# Editing a minibinder against PTS sugar transporter subunit IIA

The target is PTS sugar transporter subunit IIA from *Oceanivirga salmonicida*.

Target sequence: MLKDLLTEDRINVIDACDKWEDAIKIATLPLVNSGKVSNDYINEIVQNIYKYGTYIILADGFALPHGSPGKNVNETSLSLLHIKKSVKLINENVNTFLVLATKDSTSHIDILKELSEILLKKESFNILVSGEKKEILELLNNNNKKEEN

Starting binder: EDEDEEEAEEEIEELMDEIYELFIRFFIAAIKLYRKYGKEPPEWKEFKKALKALEELEKQEDGEDKEKYIKPRRKFAKQLEDAIEELEEKLKQ

Computed backbone of the complex, before any changes:
Amino acid sequence: MLKDLLTEDRINVIDACDKWEDAIKIATLPLVNSGKVSNDYINEIVQNIYKYGTYIILADGFALPHGSPGKNVNETSLSLLHIKKSVKLINENVNTFLVLATKDSTSHIDILKELSEILLKKESFNILVSGEKKEILELLNNNNKKEEN
Amino acid sequence: EDEDEEEAEEEIEELMDEIYELFIRFFIAAIKLYRKYGKEPPEWKEFKKALKALEELEKQEDGEDKEKYIKPRRKFAKQLEDAIEELEEKLKQ
């Protein structure tokens, strides 16, 4: 469930960042500091973007950076970073990074199901990328999830 | 024979890592297409089928003969690759 993974300490807002590699580091550090991932996971995400390109950018400044399952991941976890002044990720502007870490090859299934419900609704998506921590937390606690498959 | 078992286990792990990345790529392409249409496109049903197939693939992990799990995983990875190509082509339109 997203609300259990994106607790208050996993939702952070900063004003600006020099480059997207620094944004990945900043977004991932809460997971490193709490032992959810190793420090090497930061570089793994960066290398994945070099290798596979920018397909992880869905649109409207939202990206889903991730590494491989299990290798540098101790526990399935999420971290959300909003940057008020968007950074350029290669050739696109991104203001919101949702770092995905999964301990195995299938732990992401339920996460992606719930995330799709947010991403497909204009209002929910706008809240998710708003940088408004309280509203994001309220979104994640929304009981309307019961009405969706 | 022992080497064959270790090679099969390594191949299964590599396939599952590949499937993980392909599935996320498929998810992202499907979301992009859904958002572009403004309503559920036919391809969203294909994503939901892939999601169920991945859940079923996980359940098939048990058994002594690891090599019999390689073929279903290769097939699923190929299906994901084909689906991604189709979706990403439509996103260019």

All structures and binding outcomes here are computed predictions, not measurements.

## Trial 1: E55D

The reference, meaning the best design so far, is initially the starting binder. Its E55, in helix 2, packs against target I109 and forms a salt bridge with K113, but lies near negatively charged D110. True or false: E55D is predicted to favor binding.

False; predicted binding is about the same, and the reference stays. D55 barely reaches I109 and loses both charge interactions, whose effects may cancel.

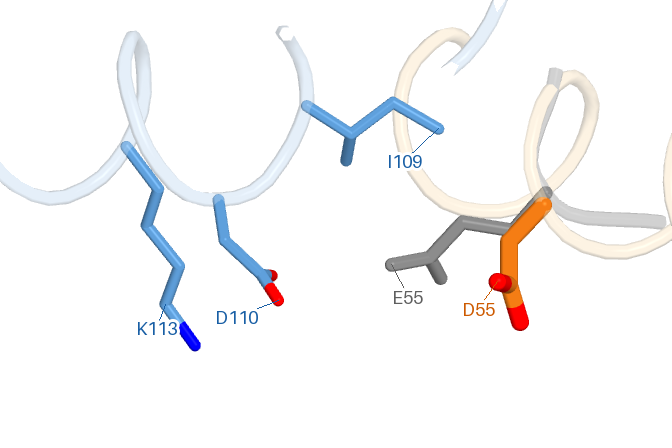
E55D beside target I109, D110 and K113, with the old side chain gray, the new one orange and target residues blue. These views use one predicted model apiece and draw its polar contacts as dashes; the text counts only contacts that most of the models share.

## Trial 2: Y20M

Binder Y20, in helix 1, contacts target P69, T102, S105 and H108, hydrogen-bonding to T102. Which way does predicted binding change with Y20M?

Downward, so the edit is dropped. Methionine keeps three partners but loses T102, suggesting that tyrosine's ring or hydroxyl matters.

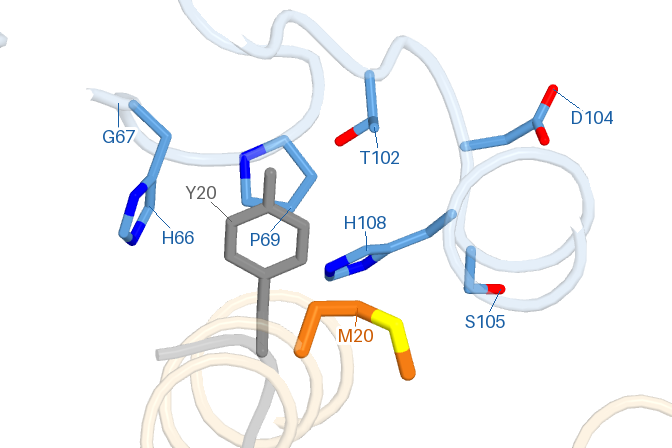
Y20M among target P69, T102, S105 and H108.

## Trial 3: Y20W and Y34L

Binder Y20 hydrogen-bonds to target T102, while Y34, later in helix 1, rests against L120. With Y20W and Y34L, is the binder predicted to become less sticky?

Yes, less sticky, and neither edit stays. L34 retains L120, but W20 misses T102. That echoes Y20M, although either edit could be responsible.

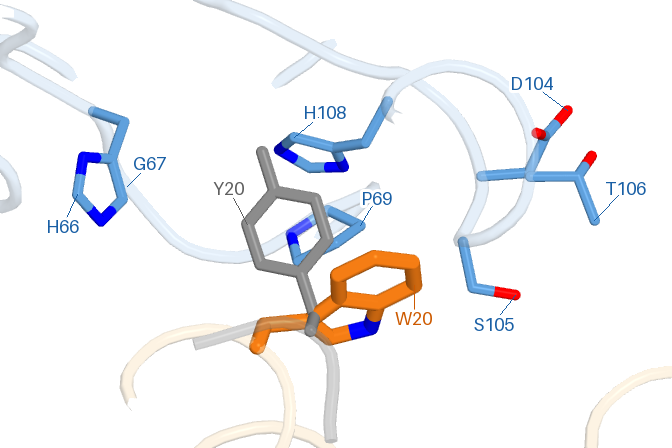
Y20W near target P69, S105 and H108.

## Trial 4: M16G

Binder M16, in helix 1, lies against target S105. Which direction does predicted binding move with M16G?

Upward, and this becomes the reference. G16 hardly meets S105, while binder R35 gains target A59 and loses its salt bridge to D60. These contacts do not explain the gain.

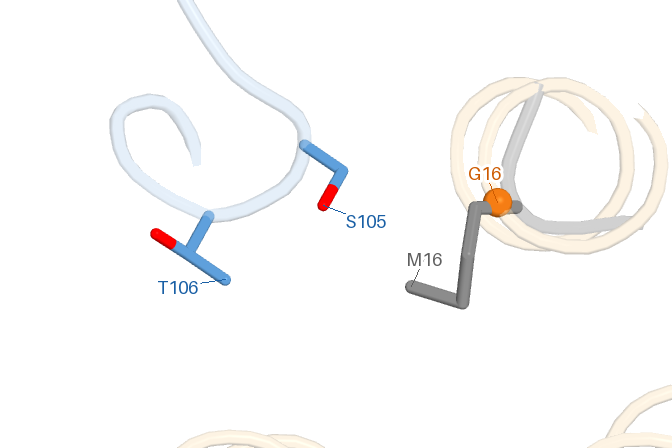
M16G near target S105 and T106.

## Trial 5: L54W

Binder L54, in helix 2, packs against target I109. Does L54W represent a predicted improvement in binding?

No, a regression, so leucine stays. W54 meets T106 instead of I109, and binder F23 loses target L112. The bulky ring probably disrupts hydrophobic packing.

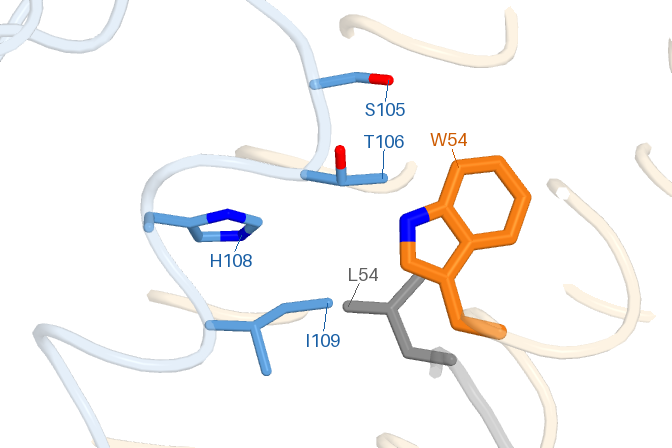
L54W near target T106 and I109.

## Trial 6: D17N

Binder D17, in helix 1, only grazes target P69. True or false: D17N is predicted to favor binding.

False; computed binding is essentially unchanged, and the reference stands. N17 sits more snugly against P69, but neither that contact nor the charge seems to matter much.

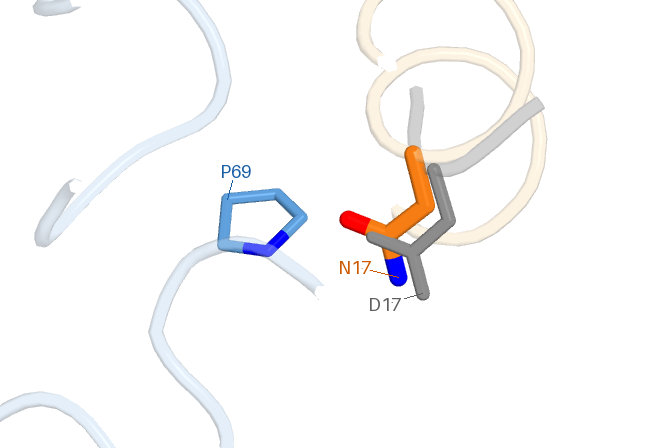
D17N beside target P69.

## Trial 7: I31V and W44K

Binder I31, in helix 1, contacts target S116, L119 and L120; W44, in helix 2, shares S116 and L120. In which direction do I31V and W44K shift predicted binding?

Downward, and both are discarded. V31 loses S116, and K44 finds no stable partner. Poorer coverage of this largely hydrophobic patch is a likely cause, though the edits' shares are unknown.

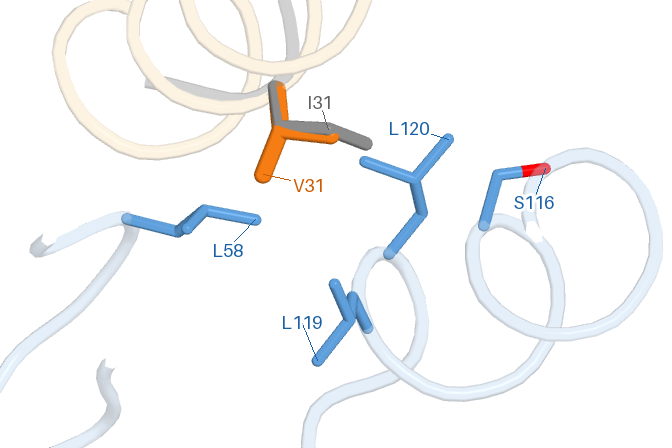
I31V with target L58, S116, L119 and L120.

## Trial 8: E55R and E58A

In helix 2, binder E55 touches target I109 near acidic D110, and E58 rests on T106. Do E55R and E58A make the binder less sticky in the prediction?

No, stickier, and both join M16G in the reference. R55 keeps I109 and forms a salt bridge with D110, while A58 keeps T106. Turning repulsion into attraction plausibly helps, but neither edit is tested alone.

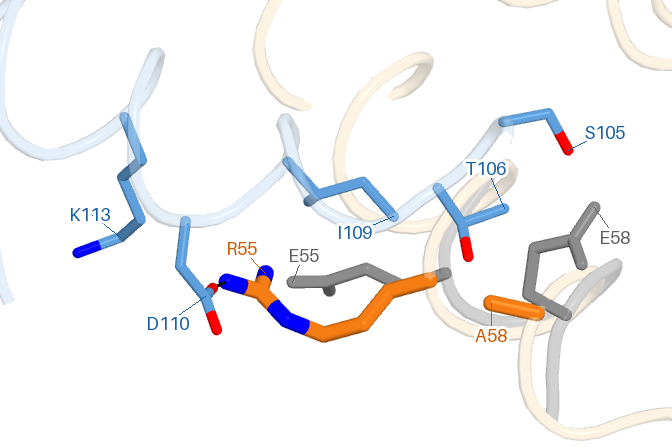
E55R and E58A near target T106, I109 and D110.

## Trial 9: R25M and R35L

In helix 1, binder R25 lies against target Y55; R35 touches A59 and F125 and hydrogen-bonds to the L119 backbone. Where does predicted binding move with R25M and R35L?

Downward, so both arginines stay. M25 retains Y55, whereas L35 touches A59 and L120, giving up F125 and the hydrogen bond. Those losses may explain the pair's decline.

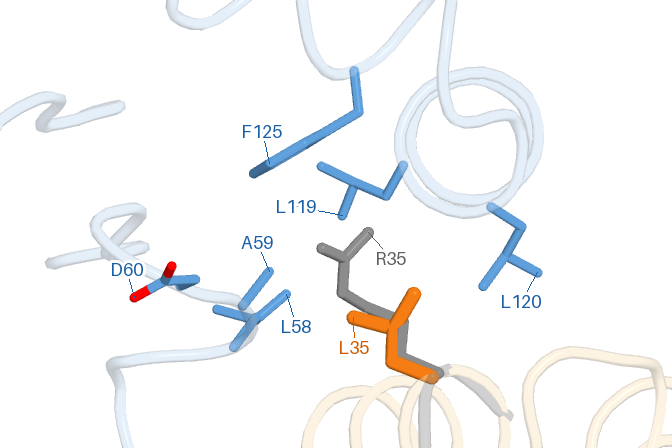
R35L near target A59, L119, L120 and F125.

## Trial 10: L54W

Binder L54 still contacts target I109, now with R55 and A58 nearby. Is L54W a predicted improvement in this setting?

No, a large regression, and it is set aside. W54 touches S105 and T106 and hydrogen-bonds to the S105 backbone. As before, I109 and the contact between binder F23 and target L112 are lost, and the new bond apparently cannot compensate.

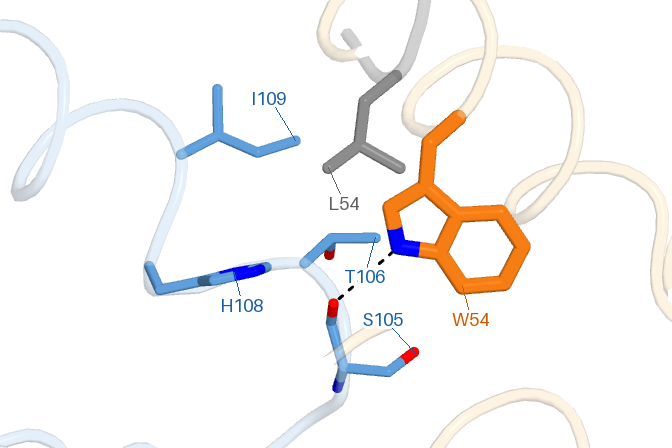
L54W beside target S105, T106 and I109.

## Trial 11: F23H and W44K

Binder F23, in helix 1, packs against target H108 and L112, while W44 covers S116 and L120. True or false: F23H with W44K is predicted to favor binding.

False; the pair is predicted to weaken it and is dropped. H23 hydrogen-bonds to H108 and touches I109 but leaves L112, while K44 has no lasting contact. Lost hydrophobic packing may be the cause, though F23H's own effect is unclear.

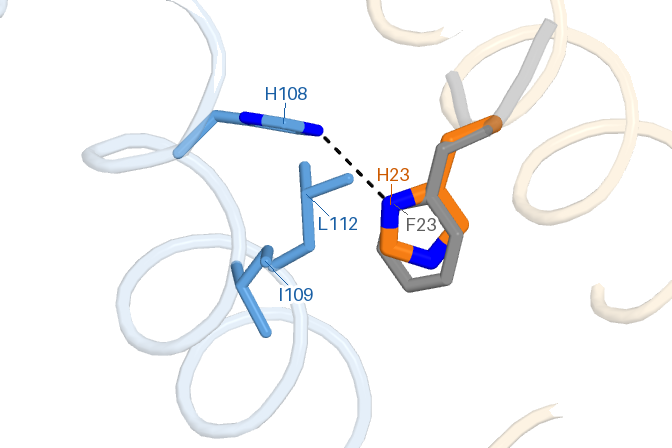
F23H among target H108, I109 and L112.

## Trial 12: E21D and A58R

Binder E21, in helix 1, hydrogen-bonds to target Y55 and H66, and A58 touches T106. Which way do E21D and A58R take predicted binding?

Sharply downward, leaving the reference unchanged. D21 appears too short to reach its partners. R58 adds I109, but binder L51 loses that contact, so either edit may contribute.

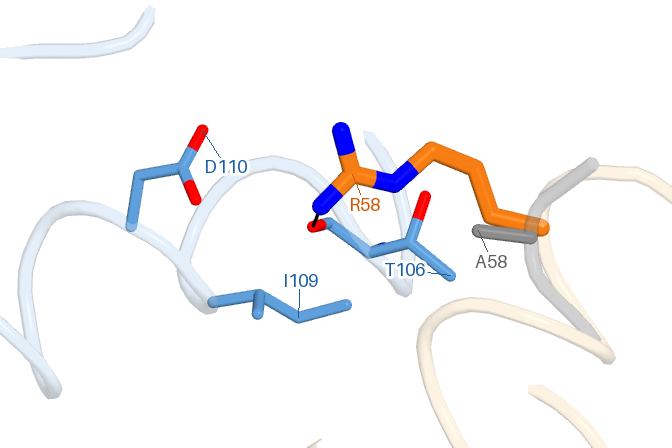
A58R near target T106, I109 and D110.

## Trial 13: E21P and F27M

In helix 1, binder E21 bonds to target Y55 and H66, while F27 contacts L112, L115 and S116. With E21P and F27M, is the binder expected to be less sticky?

Yes, much less, and neither is kept. P21 touches Y52 and Y55 without hydrogen bonds, and M27 trades L112 and L115 for L58. The binder shifts, pulling its Y20 from target T102. Proline may distort the helix, but its effect is not isolated.

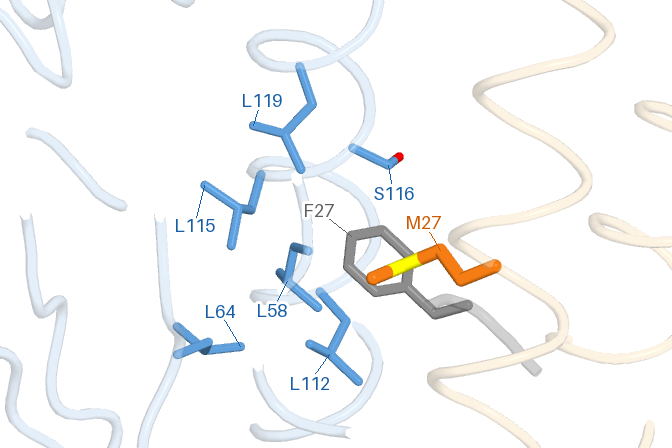
F27M among target L58, L112, L115 and S116.

## Trial 14: Y20F and R55A

Binder Y20 hydrogen-bonds to target T102, and R55 contacts I109 and pairs with D110. Which direction does predicted binding move with Y20F and R55A?

Steeply downward, so both are discarded. F20 keeps all four packing partners but lacks the hydroxyl, while A55 loses the salt bridge and scarcely reaches I109. Either polar loss could matter.

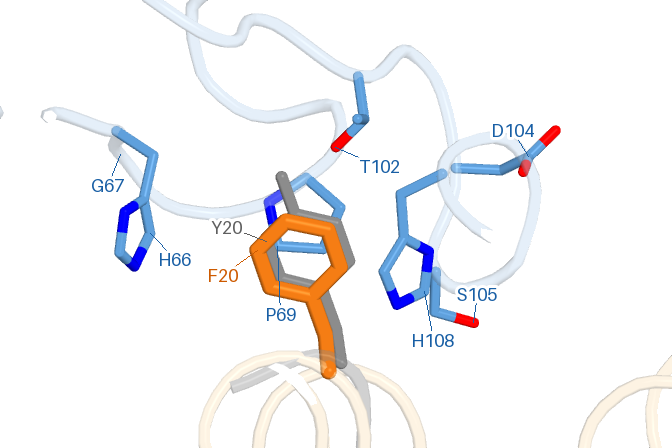
Y20F with target P69, T102, S105 and H108.

## Trial 15: W44K

Binder W44 lies across target S116 and L120. Does W44K alone represent a predicted improvement?

No, a large regression, and tryptophan stays. K44 again holds no target residue, probably because a flexible, charged chain cannot replace a broad ring against leucine. This edit could account for the declines in trials 7 and 11, leaving I31V and F23H unresolved.

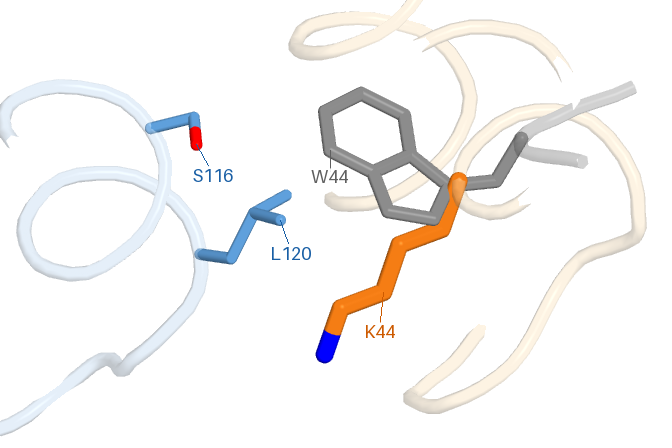
W44K near target S116 and L120.

## Trial 16: R25I and F27T

Binder R25 rests on target Y55, and F27 spans L112, L115 and S116. True or false: R25I with F27T is predicted to favor binding.

False; predicted binding falls, and the reference stands. I25 keeps Y55, but T27 only brushes L112. Threonine is probably too small and polar here, although R25I may contribute.

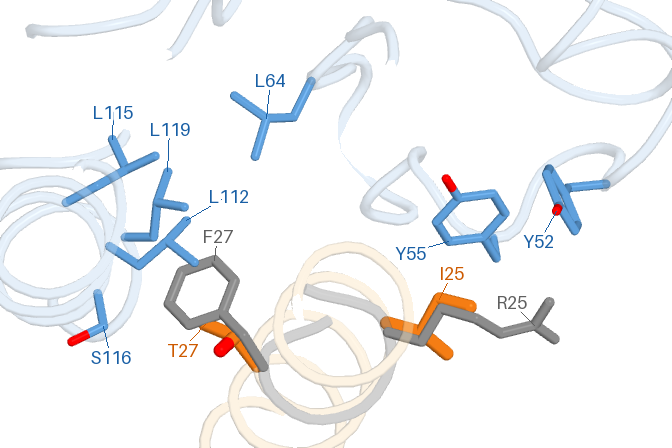
F27T and R25I near target Y55, L112, L115 and S116.

## What the target wants

The best design carries M16G, E55R and E58A and is predicted to bind better than the start, with a confidently modelled interface.

Final binder: EDEDEEEAEEEIEELGDEIYELFIRFFIAAIKLYRKYGKEPPEWKEFKKALKALRELAKQEDGEDKEKYIKPRRKFAKQLEDAIEELEEKLKQ

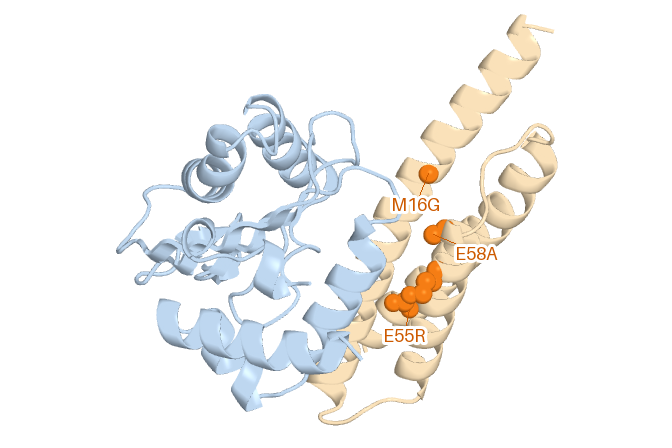
The final complex, with the target pale blue, the binder pale orange and changed side chains as orange spheres.

The predictions favor hydrophobic coverage of the target helix running from H108 to L120. Single edits support binder W44 against target S116 and L120, and L54 against I109. Binder F23, F27 and I31 also cover this helix, though they are changed only in pairs.

Around that core, the predictions favor polar groups with the right reach: binder Y20 to target T102 and, on evidence from paired edits, E21 to Y55 and H66, R35 to the L119 backbone, and R55 to D110. Small residues suit binder position 16 and, alongside R55, position 58, while 17 accepts aspartate or asparagine.

The predictions disfavor lysine at binder position 44, tryptophan at 54 and methionine at 20. They also suggest avoiding shorter side chains or proline at 21, and the loss of the ring at 27.